# Mutating a minibinder against an AbiEii/AbiGii family nucleotidyl transferase

A phenylalanine projects from a strand of the target, between two tyrosines in the sequence. The target is a nucleotidyl transferase of the AbiEii/AbiGii toxin family from the Terrabacteria group, possibly one domain of a larger protein. All structures and changes in binding described here are computed, and none has been confirmed by measurement.

Target sequence: MFVNSDFSDLLRLFNANQVKYLVIGGYALIQYAEPRYTTDLDLWINADASNAQAVYRALREFGAPLADLTAADFAQEGYFYQMGVPPVRVDILMDIPGAIFAEAWPRRMEVDFDGLLAPFIARQDLIAAKRAAGRPQDLL

Starting minibinder, 89 residues: QKKKDKELLFVEIYRPDGKKSRVIAYLYVKTPGKPLKPRVKIIIDFDGPPNRKELDELSDKYYELAKKENEKIPDDEDEPKIITININR

This is the structural model for those sequences.
Amino acid sequence: MFVNSDFSDLLRLFNANQVKYLVIGGYALIQYAEPRYTTDLDLWINADASNAQAVYRALREFGAPLADLTAADFAQEGYFYQMGVPPVRVDILMDIPGAIFAEAWPRRMEVDFDGLLAPFIARQDLIAAKRAAGRPQDLL
Amino acid sequence: QKKKDKELLFVEIYRPDGKKSRVIAYLYVKTPGKPLKPRVKIIIDFDGPPNRKELDELSDKYYELAKKENEKIPDDEDEPKIITININR
């Protein structure tokens, strides 16, 4: 899988900071053999206070612009944070429709992502989230 | 090529607020050896929540707007230009 090196650098920092996250969206669809072109990295995080601190710390180490944000912003369901310039972006989502992070996390698949292991949403959870979104492409 | 790619960074934060939805977008300039400098701040208010397709289309549009406005701002300006947009649907 050929990926942007900035994506690998971010995920290495997430892993180093013990962030609980799941790769979703286009990269998860490709993992399950759905043909798809993607230039975005979509990450679903566990939006609790301790994980929000780890996300914030990893983003600071990455050099992401955090302006007026605090770690608490990464604990707010319904929020998202997007960074990058078109067409290459990273999306960080605090929730997704019809899914609960604590239930999806134990089913995660560890996948080789440009030479590092990254946790991916399980196929069944990806399908369920797509159905709950009401439009097949809203999360993907 | 990578040096030019690092010159601009566009960040968007989506905050739902029950009756309204807001995206706050920032355009930053990164100069080697200097802190990130915010140049343009765009505040976009929606009547109701946007879907993903709407967000993607708006992101492209407002990134281009932010780039254009950045070109008009003197390089030594310390405060970001603030633009407020209301979207009725």

That phenylalanine is target Phe80. The binder's first strand pairs with the target's backbone at Phe80, Gln82 and Gly84, while its first helix reaches target Arg89 and Asp91. Each round mutates the best design so far and is compared with it. Residues belong to the binder unless labelled as the target's.

## Round 1: Leu36 to Tyr and Ser59 to Gln

Leu36, in a loop, rests against target Pro65, and Ser59, in the helix, hydrogen-bonds to target Arg89. The predicted consequence of mutating both is that binding holds.

Tyr36 keeps the proline contact and the longer Gln59 also reaches target Gln82, but Val11 loses target Pro65. Gains and losses may cancel. The starting design stays.

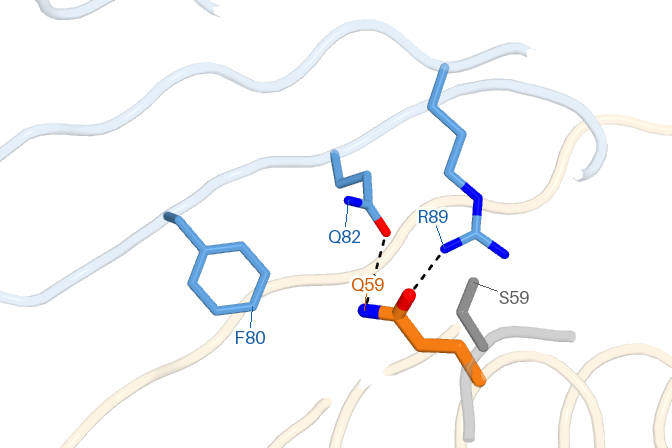
Ser59 to Gln beside target Phe80, Gln82 and Arg89, with the old side chain gray, the new one orange and target residues blue. In every panel, a dashed line is a polar contact in that particular model; the description keeps to bonds found in a majority of the models.

## Round 2: Val11 to Gly and Asp56 to Glu

Val11, on the first strand, nestles against target Pro65, Tyr81 and Met83. Asp56, in the helix, has no steady partner. Against the best design so far, the computed outcome is negative for binding.

Gly11 only grazes the target, Leu36 loses target Pro65, and Glu56 finds no partner. Glycine probably leaves a hydrophobic hollow unfilled and loosens the strand. The pair is dropped.

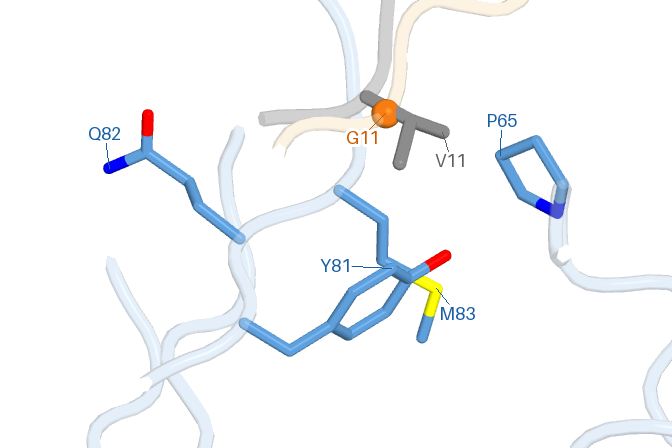
Val11 to Gly beside target Pro65, Tyr81 and Met83.

## Round 3: Arg52 to Lys and Ser59 to Gly

Arg52, in the helix, forms a salt bridge with target Asp91 and leans on target Asp138. Ser59 bonds to target Arg89. Modelling these mutations suggests poorer binding.

Lys52 lies against target Leu140 without the salt bridge, and Gly59 gives up the hydrogen bond. Either loss could matter, as could glycine's tendency to destabilize helices. Neither mutation is kept.

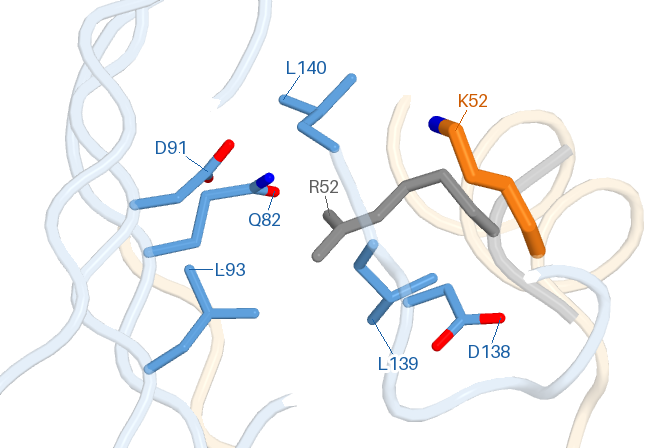
Arg52 to Lys near target Asp91, Asp138 and Leu140.

## Round 4: Val11 to Met and Tyr28 to Asp

Val11 and the second strand's Tyr28 both touch target Pro65. In a word, the prediction for this pair is worse.

The variant has no reliable modelled pose, so its contacts are unknown. Methionine may crowd valine's space, or aspartate may bring charge to a nonpolar patch. Both are discarded.

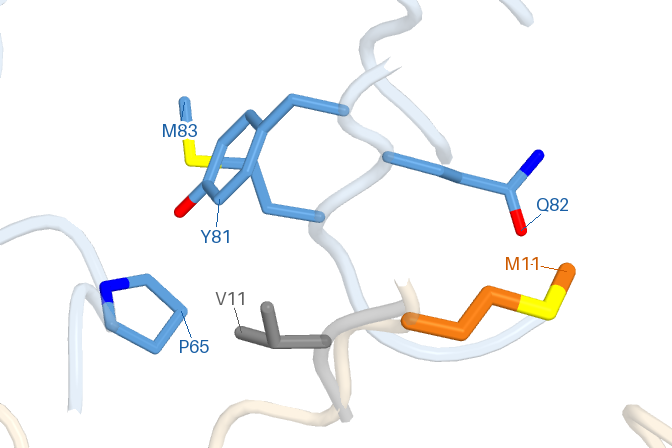
Val11 to Met, with target Pro65, Tyr81 and Met83.

## Round 5: Lys2 to His and Pro16 to Asp

Lys2, near the amino terminus, makes no lasting contact. Pro16, on the first strand, lies against target Gly78 and Tyr79. With both replaced, binding is predicted to hold.

His2 remains free and Asp16 only brushes the target, while Tyr14 picks up target Gly78. The proline's packing appears dispensable, but the starting design remains the best so far.

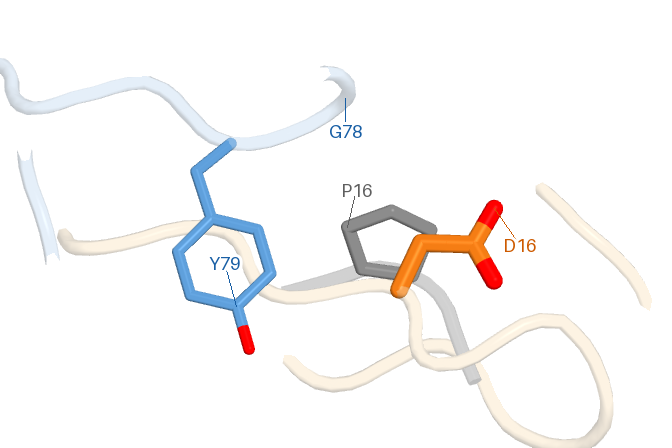
Pro16 to Asp beside target Gly78 and Tyr79.

## Round 6: Leu8 to Pro and Arg52 to Gln

Leu8, on the first strand, skims target Val85, and Arg52 pairs with target Asp91. The computed outcome is strongly negative for binding.

No trustworthy pose emerges. Proline lacks a backbone amide hydrogen and may distort the strand, while neutral glutamine cannot form a salt bridge. Their effects cannot be separated, and both are dropped.

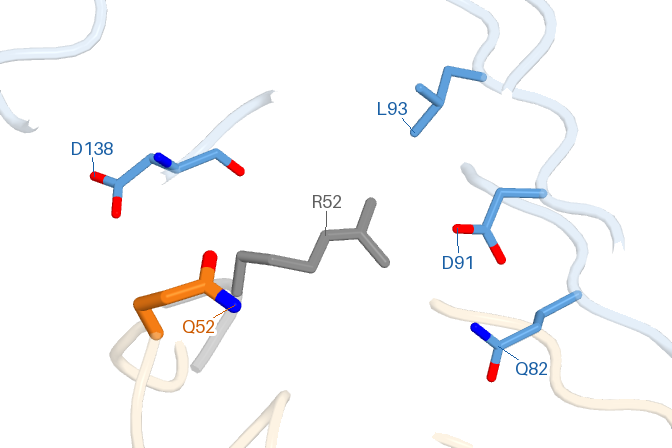
Arg52 to Gln near target Asp91 and Asp138, with the variant laid onto the earlier design's pose.

## Round 7: Arg15 to Ala and Tyr63 to Leu

Arg15, on the first strand, forms a salt bridge with target Asp73 and touches target Tyr79. Tyr63, in the helix, covers target Val85 and Pro86. The calculation suggests poorer binding.

Ala15 retains only the tyrosine contact, and Leu63 scarcely reaches its loop. Glu12 also replaces Asp60 as the partner of target Arg89. Shorter side chains plausibly weaken both ends of the interface, and neither is kept.

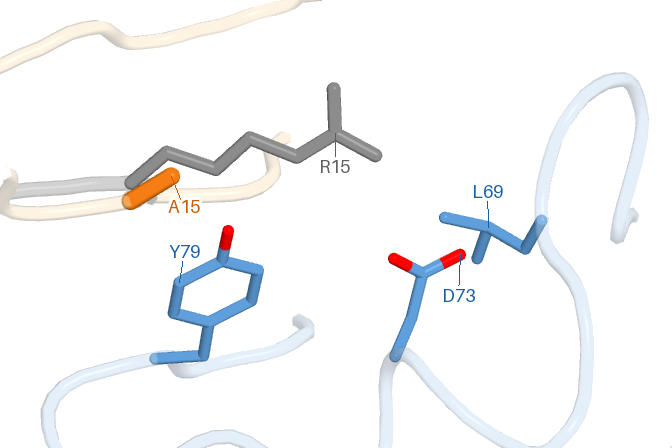
Arg15 to Ala near target Leu69, Asp73 and Tyr79.

## Round 8: Lys2 to Ser and Ile13 to Tyr

Lys2 has no steady partner, while Ile13, on the first strand, touches target Leu69. The prediction is neutral.

Ser2 stays free. Tyr13 keeps target Leu69, adds target Tyr81 and hydrogen-bonds to target Asp68. There seems to be room for a ring, but extra contacts need not improve predicted binding. The starting design stays.

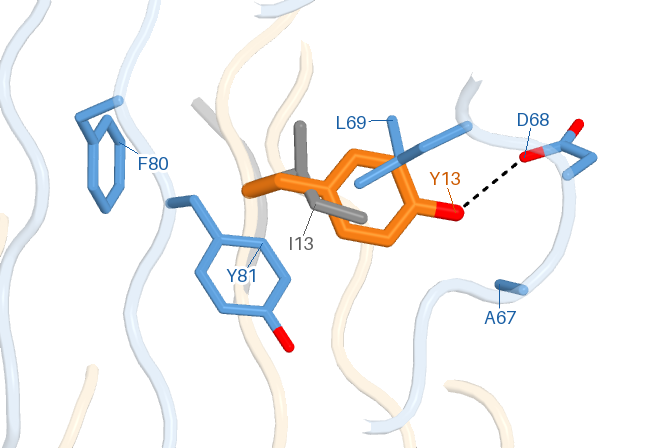
Ile13 to Tyr among target Asp68, Leu69 and Tyr81.

## Round 9: Phe10 to Trp and Ile24 to Thr

Phe10 makes a backbone hydrogen bond with target Gly84. Ile24, on the second strand, has no regular target contact. With these mutations, predicted binding improves.

Trp10 keeps the backbone bond, Thr24 finds no partner, and Leu9 loses its packing on target Gly84. These contacts do not explain the gain. Both mutations are carried forward.

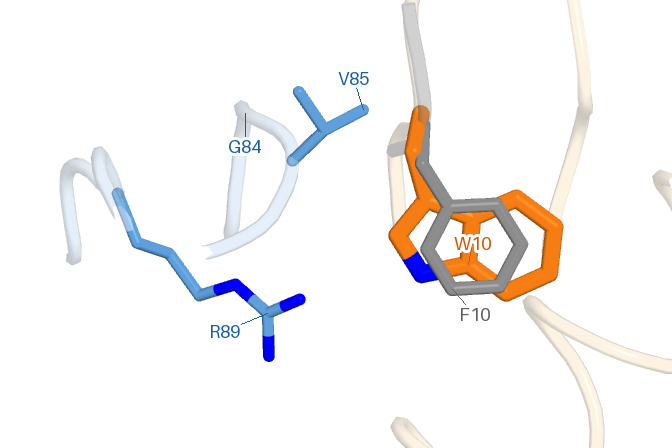
Phe10 to Trp near target Gly84, Val85 and Arg89.

## Round 10: Glu12 to Leu and Thr84 to Pro

Glu12, on the first strand, bonds through its backbone to target Gln82. Thr84, on the fourth strand, makes no steady contact. The computed outcome is strongly positive for binding.

Leu12 preserves the backbone bond and packs against target Phe80 and Gln82. Arg52 gains target Phe80 and a salt bridge with target Asp42, and Ser59 bonds to target Gln82. A nonpolar side chain probably suits the aromatic ring better than a carboxylate, although Pro84, still without a partner, could act through the fold. Both are carried forward.

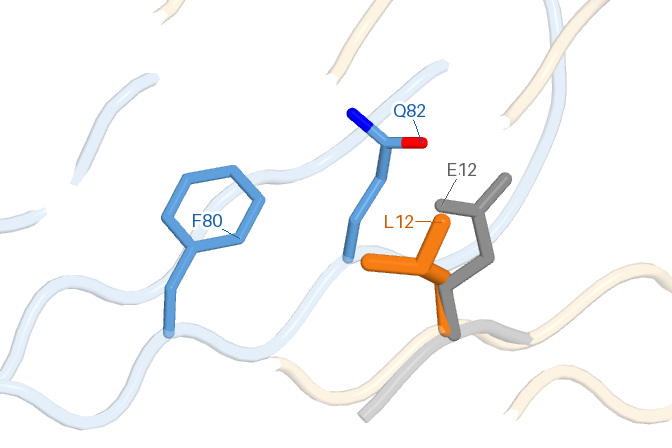
Glu12 to Leu beside target Phe80 and Gln82.

## Round 11: Tyr14 to His and Tyr26 to Phe

Tyr14 touches target Phe80 and pairs with its backbone. Tyr26, on the second strand, now contacts target Ala67 and hydrogen-bonds to target Asp68. Modelling suggests essentially unchanged binding.

His14 preserves both interactions. Phe26, lacking a hydroxyl, retains only packing against target Asp68, whose backbone now bonds to Arg15. Other rings seem acceptable at both positions, though neither is adopted.

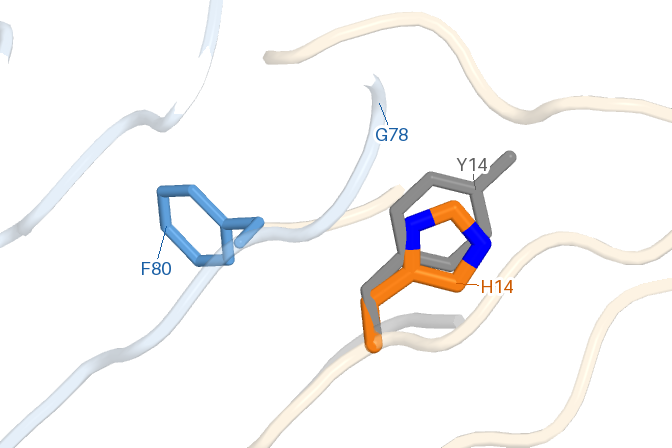
Tyr14 to His beside target Gly78 and Phe80.

## Round 12: Asp17 to Glu and Gly48 to Tyr

Neither Asp17, on the first strand, nor Gly48, in a loop, steadily contacts the target. In a word, the prediction is neutral.

The replacements find no partners either, which may explain the indifference despite some shuffling of contacts elsewhere. The round 10 design stays.

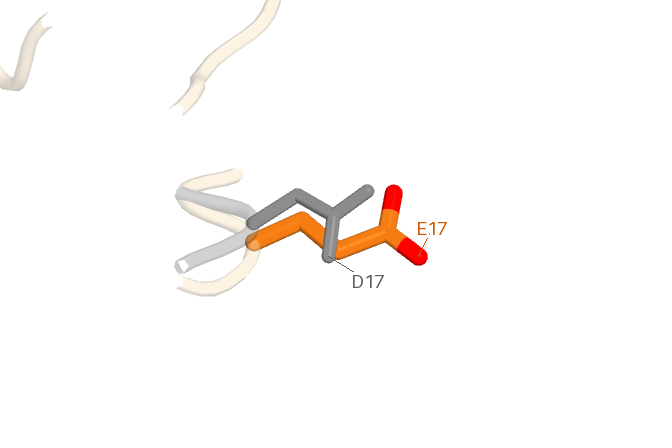
Asp17 to Glu, with no target residue close enough to be drawn.

## Round 13: Leu12 to Ile and Leu55 to Phe

Leu12 packs against target Phe80 and Gln82, and Leu55 meets the same phenylalanine from the helix. When both change, predicted binding worsens.

Ile12 keeps its backbone bond but loses the packing. Phe55 still touches target Phe80, while Arg52 no longer does. Shape probably matters here: isoleucine branches closer to the backbone, and the added ring may crowd its neighbors. Both leucines stay.

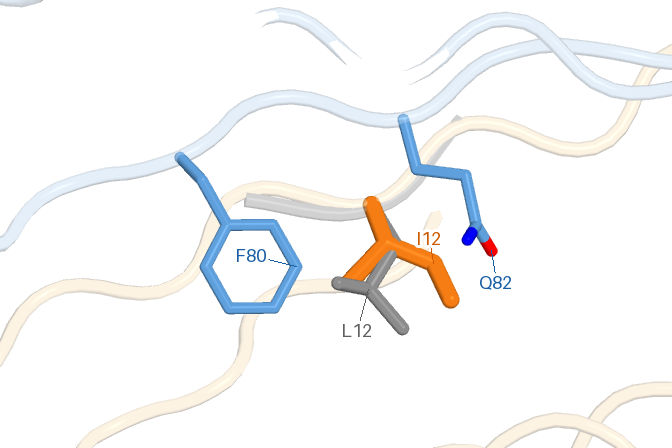
Leu12 to Ile beside target Phe80 and Gln82.

## Round 14: Trp10 to Phe and Asn51 to Thr

Trp10 bonds to the backbone of target Gly84 and now touches target Val85. Asn51, just before the helix, has no steady partner. The computed outcome is flat for binding.

Phe10 keeps the bond but loses the valine, and Thr51 stays free. The larger ring appears unnecessary, hinting that Thr24 may have mattered in round 9. Neither mutation is adopted.

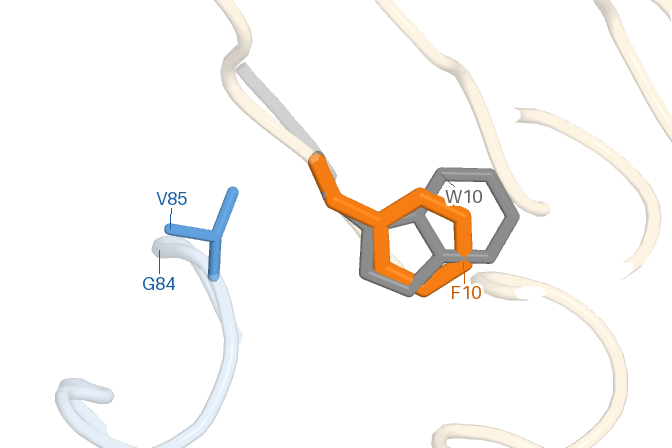
Trp10 to Phe near target Gly84 and Val85.

## Round 15: Arg52 to Lys and Lys53 to Arg

Arg52 now forms salt bridges with target Asp40, Asp42 and Asp91 and rests on target Phe80. Lys53, beside it in the helix, has no lasting contact. Modelling the swap suggests little change in binding.

Lys52 loses target Asp42 but keeps the others, and Arg53 touches target Gln137. Unlike in round 3, lysine stays paired with the acidic patch, so it can apparently serve in the right surroundings. The swap is not kept.

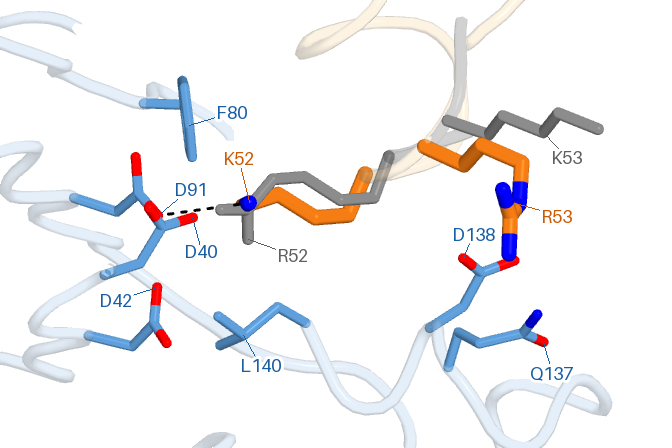
Arg52 to Lys and Lys53 to Arg near target Asp40, Asp42, Phe80, Asp91 and Gln137.

## Round 16: Trp10 to Phe and Pro50 to Leu

Trp10 contacts target Gly84 and Val85, while Pro50, in the loop before the helix, has no steady partner. In a word, the prediction is better.

Phe10 keeps the backbone bond and Leu50 makes no steady contact. Val11 gains target Met83, Ile13 gains target Tyr81 and Tyr26 gains target Leu69, though Tyr28 loses target Ala67. Since Phe10 brought no gain in round 14, Leu50 is the likelier cause, perhaps by relaxing the loop, but it is never tested alone. Both are kept.

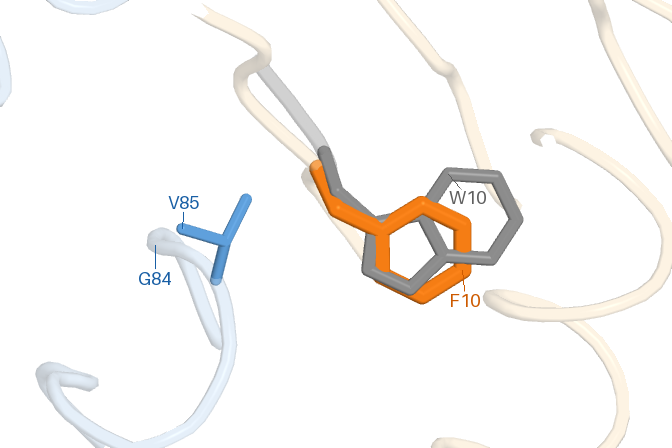
Trp10 to Phe beside target Gly84 and Val85.

## The resulting design

The round 16 design is the best overall, with a confidently modelled interface and far better predicted binding than the start. It carries Glu12 to Leu, Ile24 to Thr, Pro50 to Leu and Thr84 to Pro, with position 10 back to Phe.

Final sequence: QKKKDKELLFVLIYRPDGKKSRVTAYLYVKTPGKPLKPRVKIIIDFDGPLNRKELDELSDKYYELAKKENEKIPDDEDEPKIIPININR

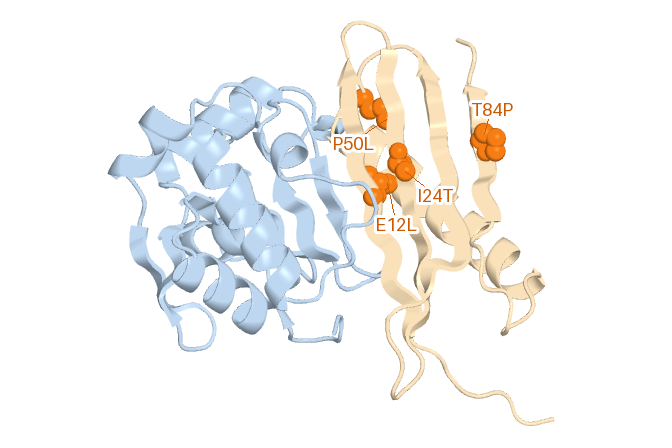
The final complex, with the target pale blue, the binder pale orange and side chains that differ from the start as orange spheres.

## What this target wants

The predictions favor a strand whose positions 10, 12 and 14 pair with the backbone of target Gly84, Gln82 and Phe80. Around the target's Phe80 ring they favor leucines at 12 and 55 and a ring at 14. Against target Pro65, Tyr81 and Met83 they favor compact Val11, with Tyr28 alongside the proline.

At the margins, the favored designs keep Arg15 facing target Asp73, a positive residue at 52 facing target Asp91, Asp60 facing target Arg89, and Tyr63 over target Val85 and Pro86. Positions 13, 16, 26 and 36 appear more tolerant.

The predictions discourage glycine at 11 or 59, methionine at 11, proline at 8, aspartate at 28, glutamine at 52, shortening 15 and 63, and reshaping the leucines at target Phe80. Because mutations come in pairs, each of these warnings is an inference.